Substitutions in an antibody Fv against COG1872

The target was COG1872, a protein from a hydrothermal vent metagenome, and the sequence used may represent just one domain of it.

Target sequence: MQREKSSHSDSPTKNYLSPAPDKAGIYLKVILQPGASKEMIVGPYQGSLKVKVNSRPVEGAANKNLVALISKSMHVAKSSIVIKQGKTSRSKVLLIKGITMNEADKYIDAVIAKSNR

The binder was an antibody Fv with VH and VL chains, each numbered sequentially rather than by an antibody convention.

Starting design: VH: EVQLQESGPSLVKPSQTLSLTCSVTGDSEKVERLSWIRKFPGNKLEYMGYIIYSGYTEYHPSLKSRISITRDTSKNQHYLQLSSVTTEDTATYYCANLTGPYWGEGTLVTVSA VL: DIVLTQSPATLSVTPGDSVSLSCRASQSIDDSLHWYQQKSHESPRLLIKYASTRESGIPSRFSGSGSGTDFTLSINSVETEDFGMYFCQQDDDWPLTFGGGTKLEIK

In silico complex, binder last:
């Protein structure tokens, strides 16, 4: 029975979010759009969260910029973010520690809302 | 709204364990992350660590060997334990939710022989 | 650890003066810098988040600016309730850290 946890759901509400093992945080699937003049979280795209970055996606600079942007958007320290898959790919899976699914869902929705203004 | 309140002893002897409780009242579901912060004499603030609703914790590296942050969701309470205290642990201790933000009133703990 | 250096340590002013408080980070923290006020016997109060965004309910005489390593809190026309301690805090990287504070006191 998980009635008291409905506001702290362990089930994904979006295809790009899922709970991480051991309740440490969440997995976030992203797809990078490189070479953008403005770094931002764009929105859902084919089961991932589309993110614009100003660097080529296979370089360490793109990973650093992605981590910085997610850290700010999710209110977690950069060291709480680990690229688990796709370090040299446009498609990446991030482990984000120290955040709940409810917080991540809320923060992503807020950031997408700001981007559409 | 959320209210946070620290409680526990105001005097602790060196080498003992400091134990504090943070009670969360009001809209407690908004407290997804609970932080402990202390202010030393001389106005220096230190972020000690946090716990999220799932029980995952992160601690300041200088405290990692002697700090424990836990919670009891059925009581809406969070706990700080700091072992092997010295006079250098004398401080006002706060619990806080920094993303709200919400802060407790703080409780002074003096470590003295 | 990211060190935040606040200056001046003490700022003595008369109500009505306008002041600027400085916070410098030991490395770039982009805009992940927040300003708190703490009066005697009170808990810290968030004034400015993300360098320049005023928290809800904070008077417009408070403003923040800067990015990277250099940040400023400005108070236009200091009021008597503004005296107290001011701290900057960064959440760019773990551990989260605070500056050493600036005491704003009546001249």
């Amino acid at each position: 029975m998980q009635r008291e946890k409905s506001s702290h759901s362990d089930s994904p509400t979006k295809n790009y979010l899922s709970p991480a093992p051991d309740k440490a945080g969440i997995y976030l699937k992203v797809i990078l759009q490189p070479g953008a003049s403005k770094e931002m979280i764009v929105g859902p795209y084919q089961g991932s969260l589309k993110v614009k970055v100003n660097s080529r996606p296979v370089e360490g600079a793109a990973n650093k910029n992605l981590v910085a942007l997610i850290s700010k958007s999710m209110h977690v320290a950069k060291s709480s973010i680990v690229i688990k898959q796709g370090k040299t790919s446009r498609s990446k899976v991030l482990l984000i520690k120290g955040i709940t699914m409810n917080e991540a869902d809320k923060y992503i929705d807020a950031v997408i809302a700001k981007s559409n203004r | 709204e959320v209210q946070l309140q620290e409680s526990g002893p105001s005097l602790v002897k060196p080498s003992q364990t400091l134990s504090l409780t943070c009670s969360v009242t009001g809209d407690s579901e908004k407290v997804e992350r609970l932080s402990w912060i202390r202010k030393f004499p001389g106005n220096k603030l230190e972020y000690m660590g946090y716990i999220i609703y799932s029980g995952y914790t992160e601690y300041h590296p200088s405290l990692k060997s002697r700090i424990s942050i836990t919670r009891d969701t059925s009581k809406n309470q969070h706990y700080l334990q700091l072992s092997s205290v010295t006079t250098e642990d004398t401080a006002t201790y706060y619990c806080a939710n920094l993303t709200g933000p919400y802060w407790g009133e703080g409780t002074l703990v003096t470590v003295s022989a | 650890d990211i060190v935040l250096t606040q200056s001046p340590a003490t700022l003595s002013v008369t109500p009505g003066d306008s002041v600027s408080l400085s916070c410098r980070a030991s490395q770039s923290i982009d805009d992940s810098l927040h300003w708190y006020q703490q009066k005697s016997h009170e808990s810290p109060r968030l004034l400015i988040k993300y360098a320049s965004t005023r928290e809800s309910g904070i008077p417009s005489r408070f403003s923040g600016s800067g990015s990277g390593t250099d940040f400023t809190l400005s108070i236009n026309s200091v009021e008597t309730e503004d005296f107290g301690m001011y701290f900057c805090q960064q959440d760019d990287d773990w551990p989260l850290t605070f500056g050493g504070g600036t005491k704003l006191e009546i001249k």

The site on the target comprised a stretch of helix and loop from Ala68 to Ser80, a segment from Lys97 to Tyr107, and a loop bearing Lys23 and Ala24. All structures and binding effects here were computed, and none was measured. Each variant was built on the current lead, the best design up to that point, and replaced it only if it ranked better.

Changing VH Arg33 to Tyr, in CDR-H1, gave a large predicted loss. The arginine had formed a salt bridge with target Glu103 and hydrogen bonds to the backbone of Met74 and His75. Tyrosine lacks the charge to pair with Glu103, a likely cause, although the variant had no reliable pose to inspect.

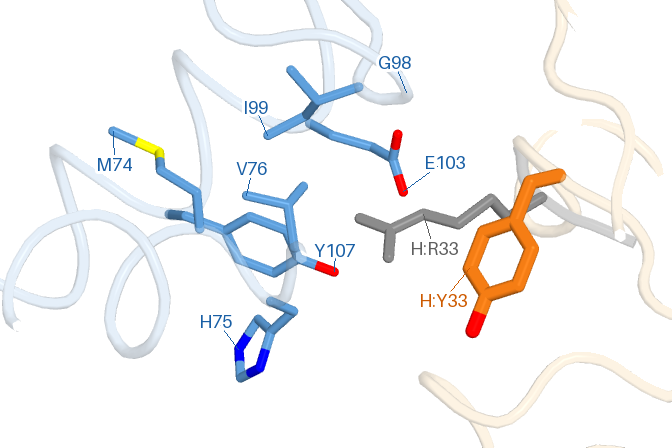
VH Arg33 (gray) to Tyr (orange), overlaid on the earlier pose, with target residues including Met74, His75 and Glu103 in blue. These views use one predicted model apiece and draw its polar contacts as dashes; the text counts only contacts that most of the models share.

VH Arg33 to Leu was predicted to destabilize the complex strongly. Leucine can form neither salt bridges nor side-chain hydrogen bonds, and its placement was also uncertain. With both an aromatic and an aliphatic replacement faring badly, the position appeared to need arginine's long, charged side chain.

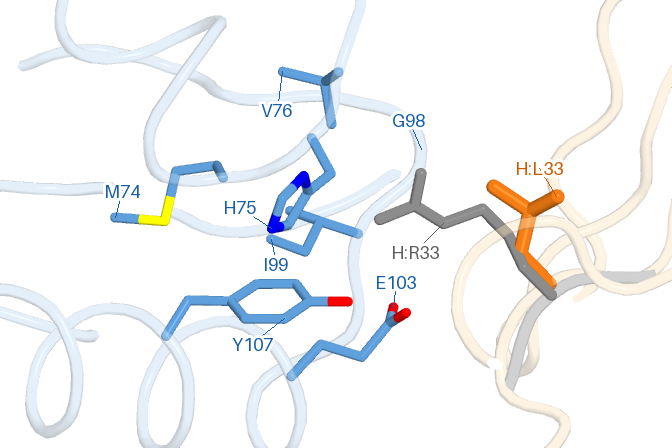
VH Arg33 to Leu, overlaid on the earlier pose, with target Met74, His75 and Glu103.

VL Asp91 to Ser, in CDR-L3, produced a large predicted gain and became the current lead. Both side chains only grazed target Val76 and Ala77, and VH Arg33 lost its hydrogen bond to Met74, so the contacts did not explain the gain. Possibly serine avoided the cost of shielding an unpaired charge from water.

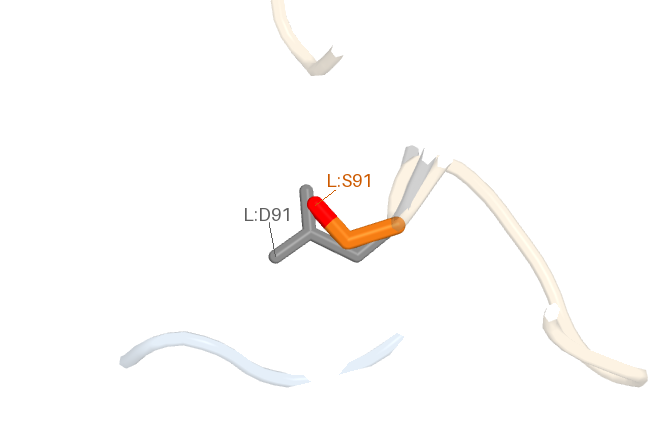
VL Asp91 to Ser, with no target residue near enough to be drawn.

For VH Glu32 to Arg, in CDR-H1, the predicted effect was strongly negative. The glutamate had hydrogen-bonded to target Thr100 and Asn102 while lying against the like-charged Glu103. Reversing the charge might have seemed attractive, but it left no dependable pose. Glutamate's ability to accept hydrogen bonds probably mattered more than the repulsion.

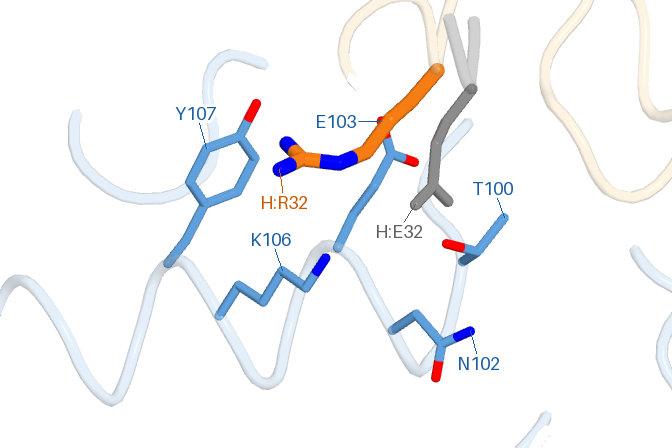
VH Glu32 to Arg, with target Thr100, Asn102 and Glu103.

A variant combining VH Tyr56 to Met, VL Asp92 to Met and VL Asp93 to Glu ranked far worse. In CDR-H2, Tyr56 had rested against target Ala24, Lys97 and Gly98. In CDR-L3, Asp92 had held target Lys78 through a salt bridge and a backbone hydrogen bond, and Asp93 had hydrogen-bonded to Ser79. Removing both a ring and a charge pair was plausibly costly, but the pose was unresolved and no single substitution could be blamed.

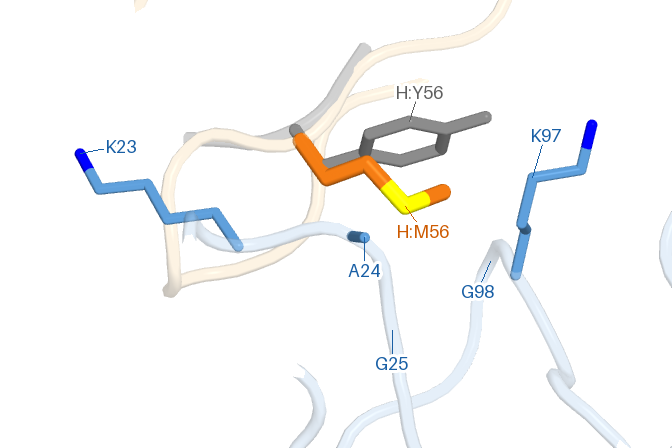
VH Tyr56 to Met, with target Ala24, Lys97 and Gly98.

VH Ile52 to Leu, in CDR-H2, was predicted to be highly deleterious. Isoleucine had lain against target Gly98, Ile99 and Thr100, whereas leucine no longer touched Thr100. These side chains are the same size but branch at different carbons, which suggested a fit sensitive to shape.

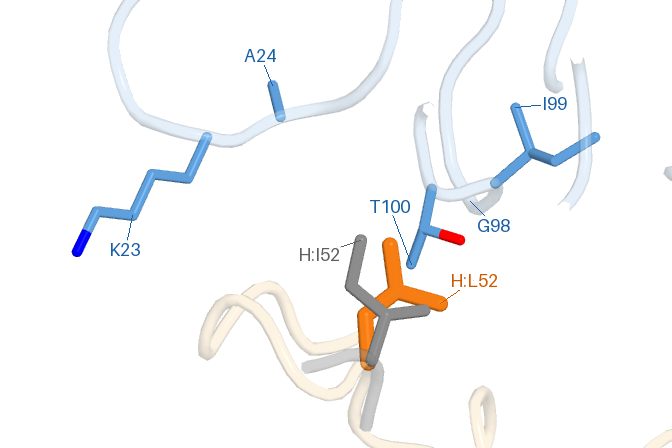
VH Ile52 to Leu, with target Gly98, Ile99 and Thr100.

Substituting VH Tyr56 to Lys brought a large predicted loss. The flat ring that had covered target Ala24, Lys97 and Gly98 gave way to a flexible chain, and no credible pose emerged. Losing that broad surface may have been the problem, perhaps compounded by repulsion from target Lys97.

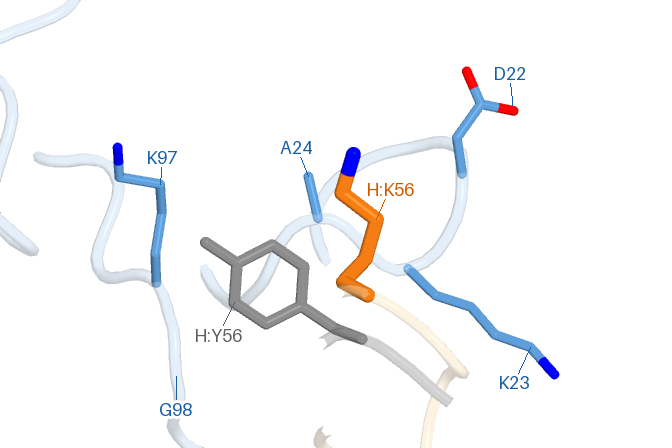
VH Tyr56 to Lys, with target Lys23, Ala24, Lys97 and Gly98.

Together, VH Arg33 to His and VH Ile52 to Glu were predicted to destabilize the complex severely. Histidine is shorter than arginine and mostly uncharged, making it a poor partner for target Glu103, while glutamate put a charge where isoleucine had covered Gly98 through Thr100. Either could have been responsible, and the binding geometry remained uncertain.

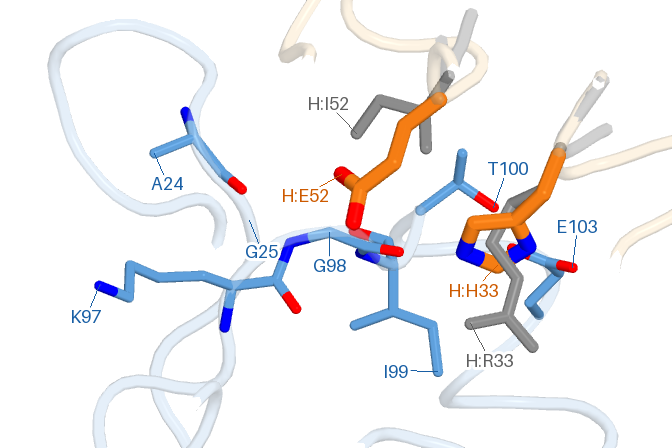
VH Arg33 to His and Ile52 to Glu, overlaid on the earlier pose, with target Gly98, Ile99, Thr100 and Glu103.

VH Glu29 to Ser with VH Ser54 to Glu was predicted to be beneficial, and both were carried forward. Position 29, in CDR-H1, had no lasting contact with the target before or after. In CDR-H2, Ser54 had touched target Lys23 and hydrogen-bonded to its backbone, whereas the longer glutamate leaned on Thr100. That contact may have helped, but the two substitutions were not tested separately.

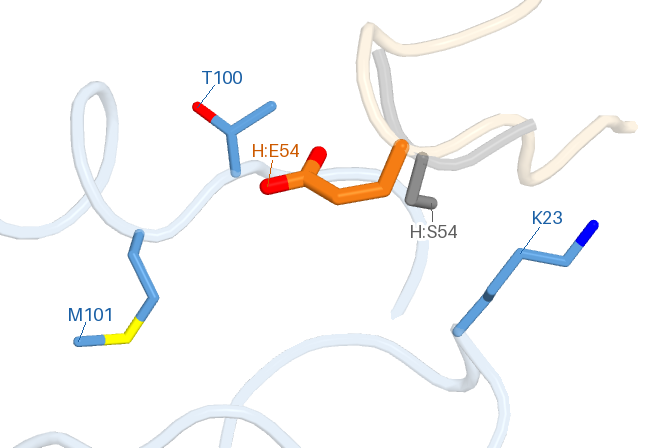
VH Ser54 to Glu, with target Lys23, Thr100 and Met101.

The pairing of VH Glu54 to Asn and VL Trp94 to Thr ranked much worse. Glu54 had touched target Thr100, while Trp94 in CDR-L3 had only brushed Ala77 and Ser79. Asparagine may have been too short, or the bulky tryptophan may have supported its own loop. With no trustworthy pose, the cause stayed open.

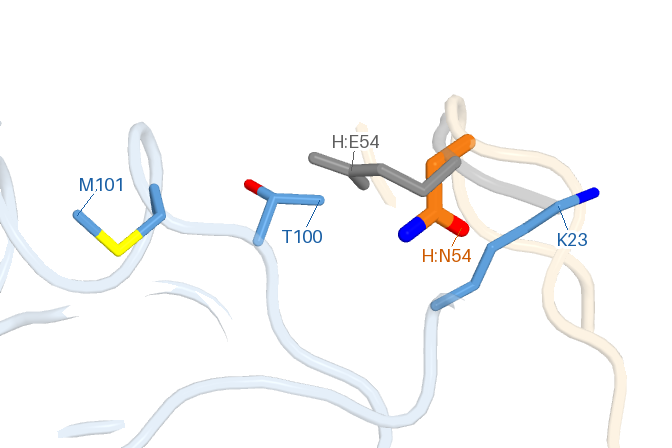
VH Glu54 to Asn, with target Lys23, Thr100 and Met101.

VH Ser29 to Pro, VH Pro101 to Asp and VL Asp93 to Ser jointly gave a predicted gain, and all entered the current lead. Neither position 29 nor position 101, in CDR-H3, engaged the target steadily in either form. Position 93 gave up its hydrogen bonds to target Ser79 and merely skimmed Ala77. The contacts therefore offered no explanation, though moving prolines could have altered loop conformations.

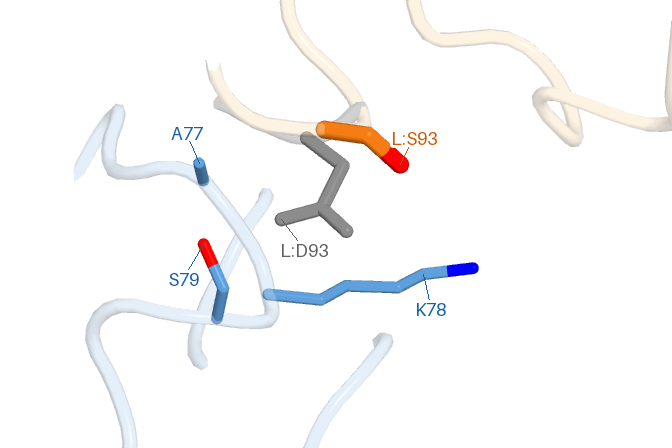
VL Asp93 to Ser, with target Ala77, Lys78 and Ser79.

The predicted effect of VH Ile52 to Val plus VL Tyr50 to His was negative. Valine still met target Gly98 but, like leucine, missed Thr100. In CDR-L2, Tyr50 had lain against target Lys72 and His75 and hydrogen-bonded to the latter, while histidine retained only Lys72. Both replacements were smaller, and either lost contact could have contributed.

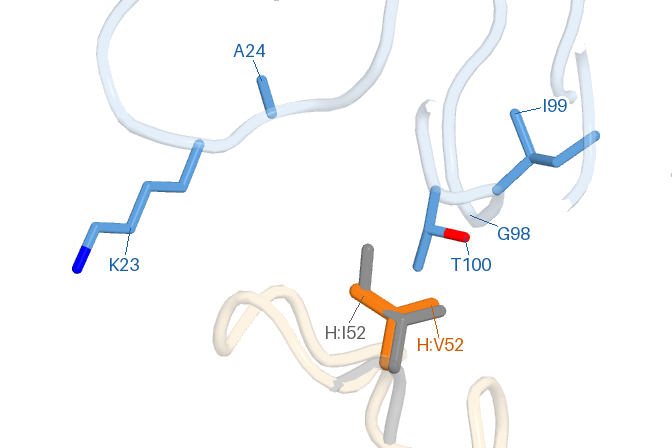
VH Ile52 to Val, with target Gly98, Ile99 and Thr100.

Combining VH Glu54 to Thr, VL Asp31 to Tyr and VL Tyr50 to Met led to a large predicted loss. Glu54 had by then touched both target Lys23 and Thr100; threonine gained a hydrogen bond to the Lys23 backbone but let go of Thr100. In CDR-L1, Asp31 had formed a salt bridge with target Lys72, and tyrosine made no persistent contact. Met50 kept Lys72 but lost His75. The new hydrogen bond apparently could not offset these losses, whose separate costs were unknown.

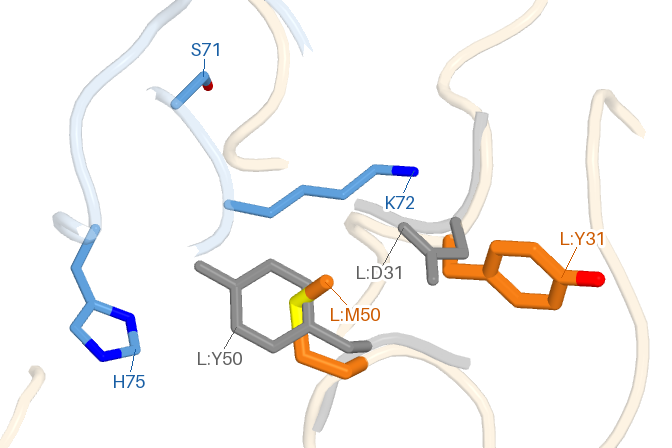
VL Tyr50 to Met and Asp31 to Tyr, with target Ser71, Lys72 and His75.

VH Glu32 to Arg together with VL Asp92 to Thr was predicted to be strongly deleterious. This removed the carboxylate that hydrogen-bonded to target Thr100 and Asn102 as well as the one paired with Lys78, and the pose could not be established. Since Arg32 had already fared badly alone, the result said little about Asp92.

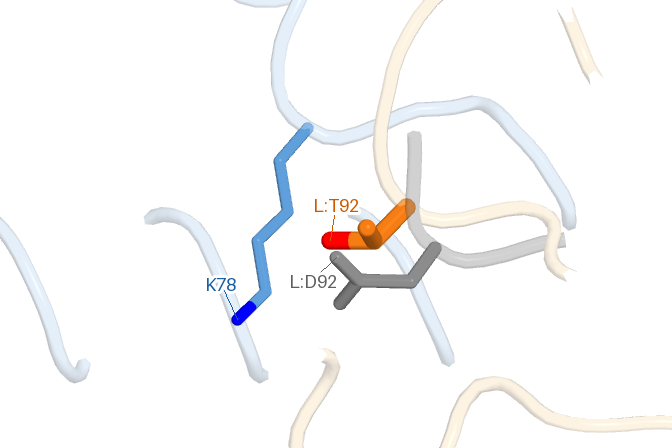
VL Asp92 to Thr, with target Lys78.

VH Thr99 to His, in CDR-H3, ranked worse. Both residues rested against target His75 and hydrogen-bonded to Tyr107, so the contacts did not account for the difference. The larger ring may have fitted less comfortably.

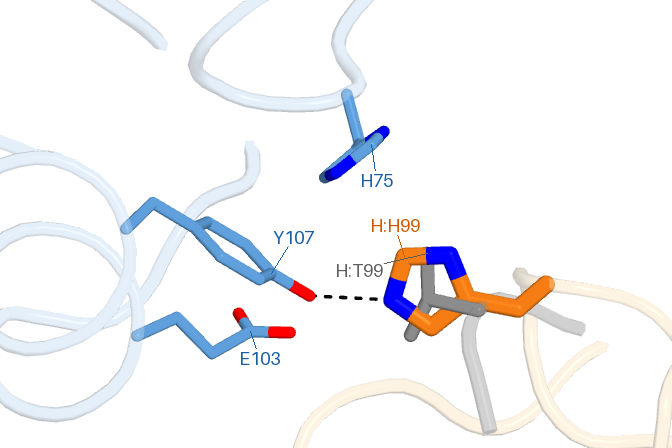
VH Thr99 to His, with target His75, Glu103 and Tyr107.

The best design overall carried VH Glu29 to Pro, Ser54 to Glu and Pro101 to Asp, along with VL Asp91 to Ser and Asp93 to Ser. It ranked far better than the start, and its interface was predicted with confidence.

Final design: VH: EVQLQESGPSLVKPSQTLSLTCSVTGDSPKVERLSWIRKFPGNKLEYMGYIIYEGYTEYHPSLKSRISITRDTSKNQHYLQLSSVTTEDTATYYCANLTGDYWGEGTLVTVSA VL: DIVLTQSPATLSVTPGDSVSLSCRASQSIDDSLHWYQQKSHESPRLLIKYASTRESGIPSRFSGSGSGTDFTLSINSVETEDFGMYFCQQSDSWPLTFGGGTKLEIK

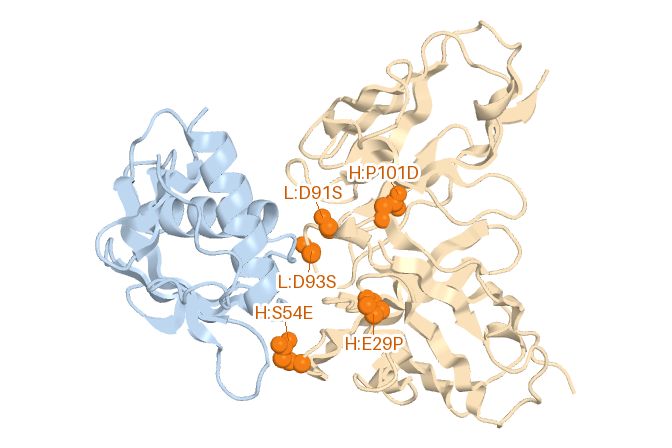
The whole final complex, with the target pale blue, the binder pale orange and side chains that differ from the start as orange spheres.

Against this target, the predictions favored a long cation at VH 33 for Glu103 and the His75 backbone, beside a hydrogen-bond-accepting glutamate at VH 32 for Thr100 and Asn102. The surface around target Gly98 suited isoleucine at VH 52 and an aromatic ring at VH 56, while His75 and Tyr107 suited a compact threonine at VH 99. With less direct support, the predictions also favored glutamate at VH 54, tyrosine at VL 50 for target His75, and aspartates at VL 31 and 92 for Lys72 and Lys78. VL Asp30 also paired with Lys78 and VH Tyr50 touched Gly98, but neither was varied.

The changes to avoid, by these predictions, were removing the charge at VH 33, reversing it at VH 32, reshaping VH 52 and putting lysine at VH 56. Predicted gains came from variants that kept these core residues and altered their surroundings, most clearly with a small, neutral serine at VL 91.